Designing a minibinder against an IS200/IS605 family transposase

The target is an IS200/IS605 family transposase from the Terrabacteria group.

Target sequence: MPKSCTYVYVHFVWATWDRQPFITPDIEEPIYQCIAEKCHELQCGLLVIGGIADHVHVLARLHPTVSIAKLAKGMKGGSSHLMTHMIKQATPFRWQGCYGAFSVSQSHVRSVNDYIKHQKQRHAQDKLWPLLETCEEYADPNL

Starting binder: MLTLEEKVREYFKDYEGLYTILEKKPRYFKVRVQLDPDDTSNIYIVEINFNKDGRMTEVLGRPEQ

A model of the two together, with the target as the first chain:
């Protein structure tokens, strides 16, 4: 029996600083592609990416040698660099420092996949699972 | 200003009656929560870490089973 039979699926979620709606449709595709490439660079299997203008969800199969923290920081760091290049704003782009990561049992992978795949519809219909919508770090209103 | 425990309870405000704080340490909380209100088998153990400035750094969840 190969060791890879122990599949670890993780649902990551993180938001833009101050929930600013920077992920517009024309920015979304390059950012999601960047995140997908980071998953592949770290040998993690990407299942789905979704979200709306102020946050991102990723469902991935973790490689046995890659920690949750390493993958989360890789995805956020790589995409933060690309977002800064694409968004010409007076205030530099940044993600919130916090992220959520929830391991997903095999029996729930399909439902989480569907949840992430349909993020825009679920937000429009207010059919959300609040815990899975992000950890929040409220910014000081003056920053 | 909220204490760290108050921040944790605010974080789970939509889960009143569905979560229990299992452990409390100065900058760490372990919480048992029913993730899906309609599925009593969908129970998670959620670990919440804070930095010295009182901000959440990681929210790590895993199924209880």
């Amino acid at each position: 029996m190969p060791k890879s039979c122990t599949y670890v699926y993780v649902h990551f979620v993180w938001a833009t600083w101050d929930r600013q709606p920077f992920i517009t449709p024309d920015i979304e595709e390059p950012i999601y592609q960047c995140i997908a490439e980071k998953c592949h660079e770290l040998q993690c299997g990407l299942l789905v990416i979704g979200g709306i203008a102020d946050h991102v969800h990723v469902l991935a199969r973790l490689h046995p040698t890659v920690s949750i923290a390493k993958l989360a920081k890789g995805m956020k760091g790589g995409s933060s660099h690309l977002m800064t290049h694409m968004i010409k704003q007076a205030t530099p782009f940044r993600w919130q420092g916090c992220y959520g990561a929830f391991s997903v049992s095999q029996s729930h992978v399909r439902s989480v996949n569907d949840y992430i795949k349909h993020q825009k519809q679920r937000h429009a219909q207010d059919k959300l699972w609040p815990l899975l919508e992000t950890c929040e770090e409220y910014a000081d209103p003056n920053l | 200003m909220l204490t760290l425990e108050e921040k944790v309870r605010e974080y789970f405000k939509d889960y009143e009656g569905l979560y229990t704080i299992l452990e409390k340490k100065p900058r760490y909380f372990k919480v048992r929560v029913q993730l899906d209100p309609d599925d009593t088998s969908n129970i998670y153990i959620v670990e919440i870490n804070f930095n010295k400035d009182g901000r959440m750094t990681e929210v790590l969840g895993r199924p209880e089973q």

Every structure and every verdict on binding here comes from computation, and none from measurement.

1. Predicted affinity after Y15I/E58H/G61A falls sharply, and the variant has no reliable placement. In the starting binder, loop residue Y15 rests against target P130 and L131, and E58, on strand 4, hydrogen-bonds to target Y99. Further along that strand, G61 pairs its backbone with target A101 and S103. Any of the changes could be responsible, and the start remains the incumbent.

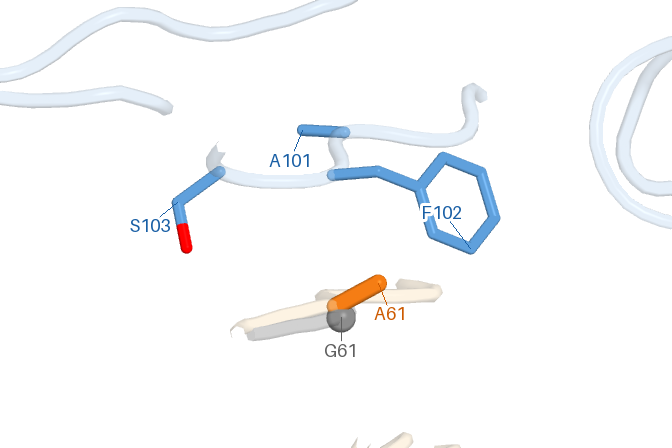
G61A, laid onto the earlier pose near target A101, F102 and S103, with the old side chain gray, the new one orange and target residues blue. In every panel, a dashed line is a polar contact in that particular model; only those that persist from model to model count as bonds in the text.

2. D14E/Q34P/R55K appears beneficial to predicted binding, and becomes the incumbent. E14 keeps the loop's contact with target P130, and P34, on strand 2, grazes target L131. K55 gives up a salt bridge to target E137 and only brushes Y138. Meanwhile, binder V33 takes up contact with target L131 as Y11 and F12 relinquish it, and binder L35 and D36 reach target W129. This repacking may explain the gain, but we cannot credit one change.

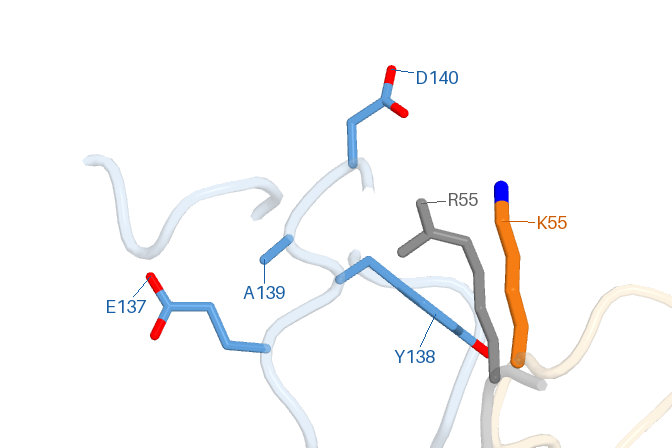
R55K, with target E137, Y138, A139 and D140.

3. All told, the L35F/G61P variant is predicted to bind far more weakly, and it finds no convincing pose. The incumbent's L35 nestles against target W129, L131 and L132, where a ring may be too bulky. Proline at 61 lacks the amide hydrogen that strand pairing uses.

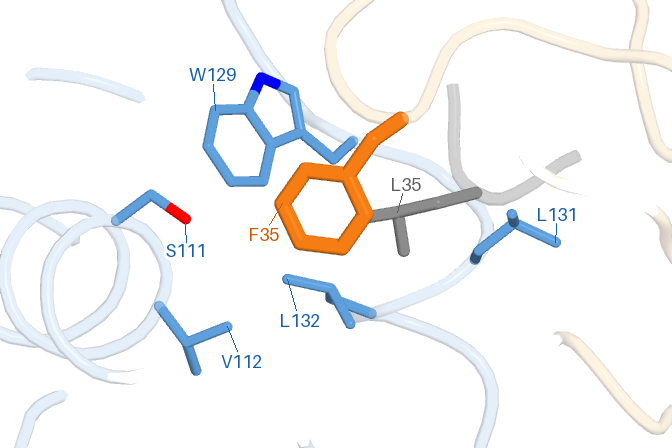
L35F, with target S111, V112, W129, L131 and L132.

4. With Y11K/Y44D/M56I installed, we expect a far inferior binder, and the model cannot dock it with confidence. In the incumbent, Y11 on helix 1 touches target T134 and C135, Y44 on strand 3 lies against target F102 and L131, and M56 meets target C98. Both tyrosines also hydrogen-bond to target backbone. Trading these rings for charges plausibly spoils the packing.

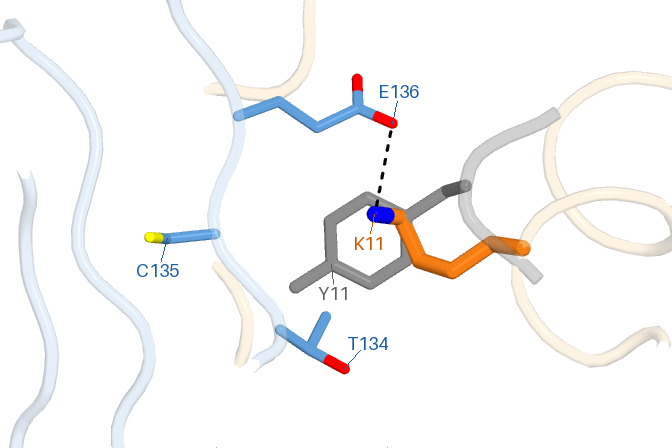
Y11K, with target T134, C135 and E136.

5. With E10K/F12L in place, predicted binding is stronger than for the incumbent, so both changes carry forward. On helix 1, position 10 has no lasting target contact before or after, and position 12 merely skims target L131 either way. The contacts leave this gain unexplained.

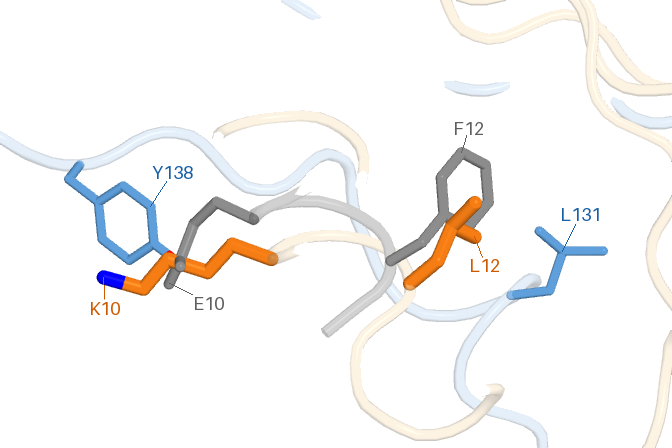
E10K/F12L, with target L131 and Y138.

6. Modelled affinity after Y11A/T57A is reduced. Binder Y11 now hydrogen-bonds to the backbone of target L131 and leans on C135, and alanine does neither. On strand 4, T57's backbone bond to target Y99 gives way to glancing contacts with G97 through Y99. Either loss could matter.

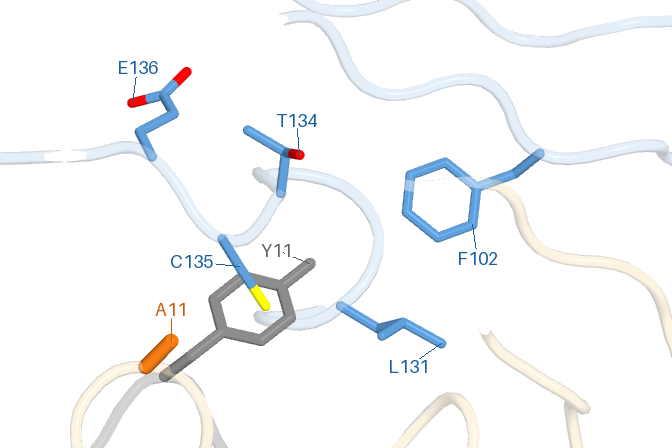
Y11A, with target F102, L131, T134, C135 and E136.

7. L4P appears to help predicted binding, and it joins the incumbent. Neither residue engages the target. Elsewhere, binder M56 gains contact with target C135, while D36 loses a hydrogen bond to target W129 and P63 leaves target S103. Proline often suits the beginning of a helix, so the benefit may be indirect.

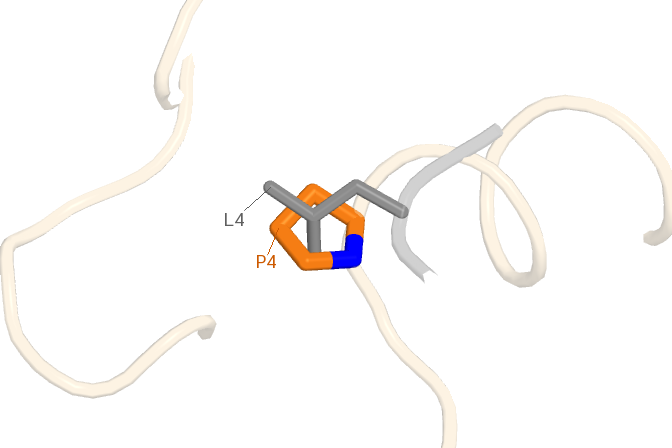
L4P, with no target residue close enough to be drawn.

8. All told, the L2K/L60K variant binds more weakly in the prediction. Position 2 stays clear of the target. L60, on strand 4, lightly touches target I68, Y99 and A101, and lysine keeps only I68 and A101. A charge may suit this nonpolar patch poorly, though the evidence is thin.

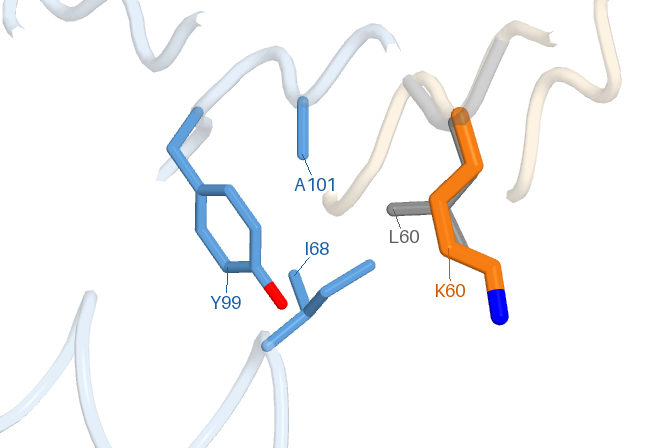
L60K, with target I68, Y99 and A101.

9. With K7R/L12G installed, the model gives a far inferior binder. R7 gains a salt bridge to target E137, but G12 loses its light touch on target L131. Binder Y11 also abandons target L131 and C135 for T134. Glycine may loosen helix 1 and displace the tyrosine, a cost the new bridge would not repay.

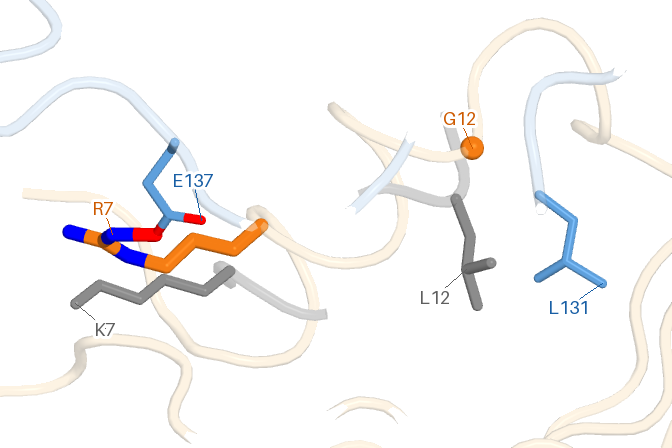
K7R/L12G, with target L131 and E137.

10. With Y11H in place, predicted binding is weaker than for the incumbent. Histidine touches target T134, forfeiting the hydrogen bond to L131 and the packing against L131 and C135. Binder M56 and V59 lose target C135 too, and gains elsewhere, including a salt bridge from binder K7 to target E136, do not compensate. This lone change suggests that tyrosine's reach and hydroxyl matter.

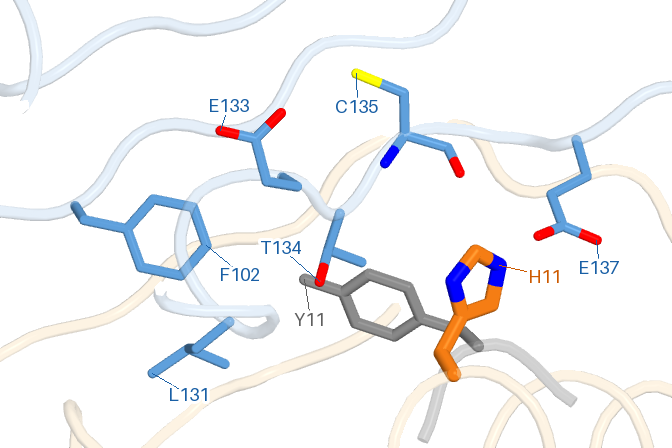
Y11H, with target F102, L131, E133, T134, C135 and E137.

11. Computed affinity after Y15R/G61I drops steeply, and no trustworthy complex emerges. Arginine replaces a ring that covers target P130 and L131 and hydrogen-bonds to the L131 backbone. Isoleucine adds branched bulk where the binder's strand meets target A101 and S103. Both are plausible culprits.

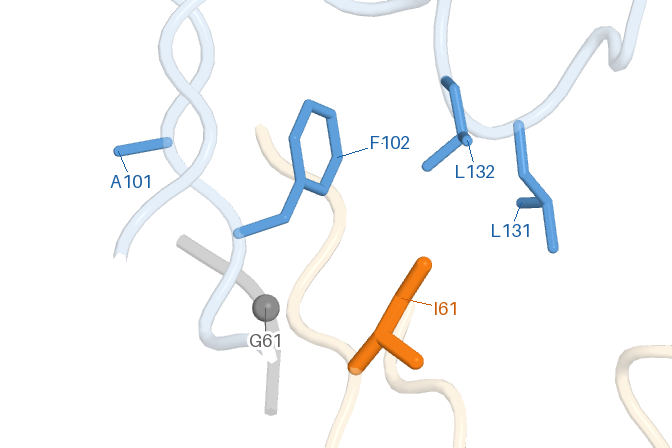
G61I, with target A101, F102, L131 and L132.

12. V46I/E58Y/V59A appears highly detrimental to predicted binding. I46, on strand 3, keeps target L131 and adds F102. Y58 still touches target Y99 but loses the hydrogen bond. A59 retains backbone pairing with target Y99 and A101, yet no longer reaches F102 or C135. Strand pairing, it seems, needs support from the side chains.

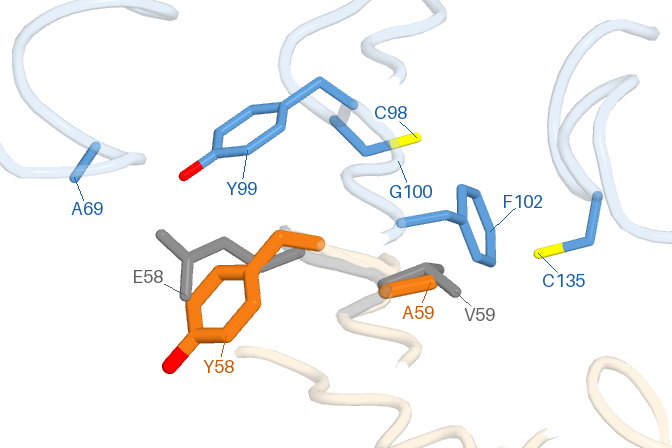
E58Y/V59A, with target A69, C98, Y99, G100, F102 and C135.

13. All told, the Y11I/G61P variant is expected to bind far more weakly, and its position on the target is unresolved. Isoleucine cannot supply Y11's hydrogen bond to target L131, and proline again alters the backbone that pairs with target A101 and S103.

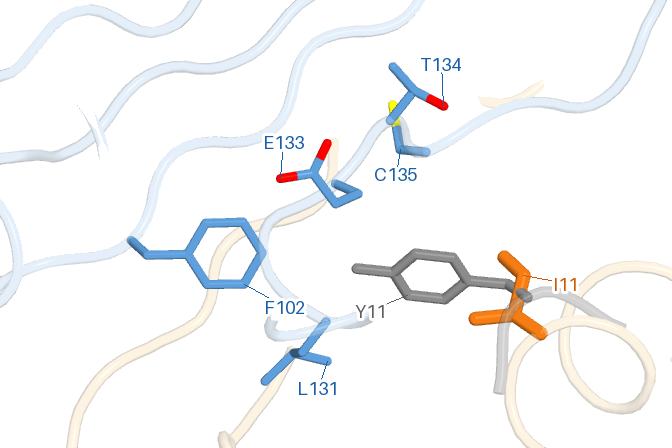
Y11I, laid onto the earlier pose near target F102, L131, E133, T134 and C135.

14. With V59I/G61H installed, the prediction is a much poorer binder with no settled pose. Isoleucine only modestly enlarges the side chain facing target F102 and C135, whereas histidine puts a ring where there was no side chain. Crowding at 61 is the likelier cause, although the two are not separated.

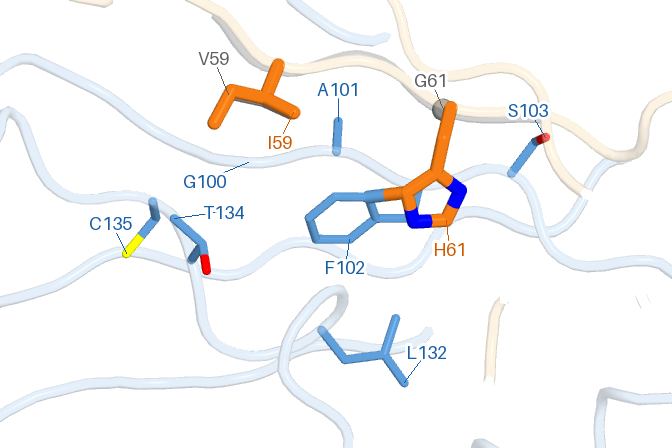
V59I/G61H, with target G100, A101, F102, S103, L132, T134 and C135.

15. With L35V/K55R in place, modelled binding is stronger, giving us a new incumbent. The smaller V35 keeps target W129 and L132. K55 had no stable contact, while the restored arginine lies against target L143. Binder K7 gains a salt bridge to target E136, and the backbone of binder M56 hydrogen-bonds to the same residue, although Y44 leaves target L131. Better anchoring around target E136 may account for the gain.

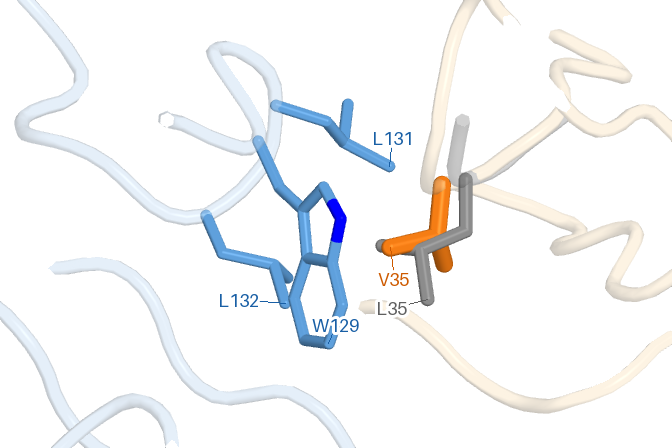
L35V, with target W129, L131 and L132.

16. Predicted affinity after Y44F/R55K is greatly reduced. F44 stays against target F102 but, lacking the hydroxyl, loses the hydrogen bond and packing with S103. K55 leaves target L143 and just grazes W17, and the binder's links to target E136 disappear. Lysine at 55 featured in an earlier improvement, so the hydroxyl is a suspect, though neither change is isolated.

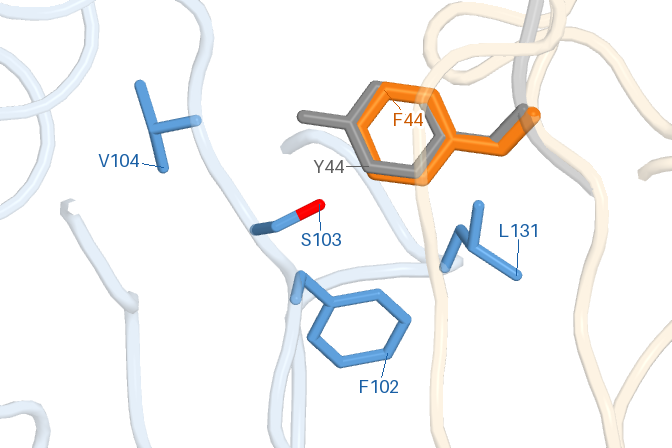
Y44F, with target F102, S103, V104 and L131.

17. P26D/N42E/G61M appears severely detrimental to predicted binding, leaving no dependable pose. Of the loop residues, P26 has no regular target contact and N42 touches target H108. Methionine may crowd the pairing with target A101 and S103, as other replacements for G61 may have done.

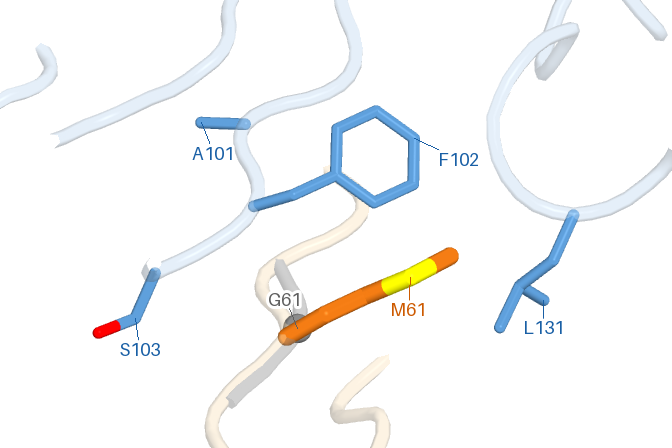
G61M, with target A101, F102, S103 and L131.

18. All told, the P37R variant is predicted to bind about as well as the incumbent, which stays. Arginine loses the loop's contact with target P130, while binder P63 regains target S103. The proline's contact seems dispensable.

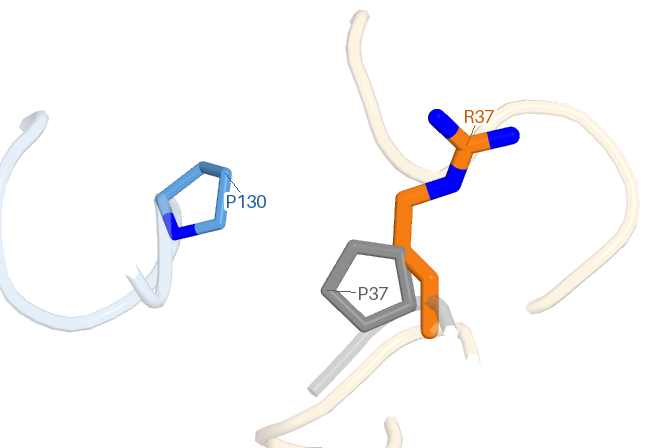
P37R, with target P130.

The best design is variant 15, carrying L4P/E10K/F12L/D14E/Q34P/L35V, with position 55 back at arginine. It has a confidently modelled interface and is predicted to bind far better than the start.

Final binder: MLTPEEKVRKYLKEYEGLYTILEKKPRYFKVRVPVDPDDTSNIYIVEINFNKDGRMTEVLGRPEQ

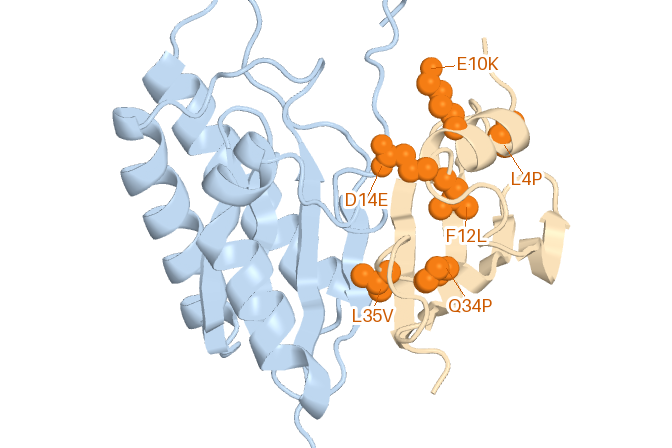
The whole final complex, with the target pale blue, the binder pale orange and side chains that differ from the start as orange spheres.

So what does this target want? The predictions favor a binder strand, residues 57 to 61, paired with target Y99 through S103. Along it, they favor glutamate at 58 to hydrogen-bond with target Y99, valine at 59 against target F102 and C135, and glycine at 61. Every variant replacing that glycine loses its pose, though each also carries other changes.

They also favor nonpolar cover for target W129 through L132, from binder V33, V35 and V46, and tyrosines at 11, 15 and 44 that combine packing with hydrogen bonds to target backbone. Only Y11 is tested alone. At the edge, the best model uses binder K7 and M56 to hold target E136, and R55 against target L143. Proline is favored at 4, and position 37 tolerates arginine.

The predictions argue against side chains at 61, replacing those tyrosines, shrinking V59, and perhaps glycine within helix 1 or a charge at 60. An added salt bridge does not appear to make up for lost packing around target L131 and C135.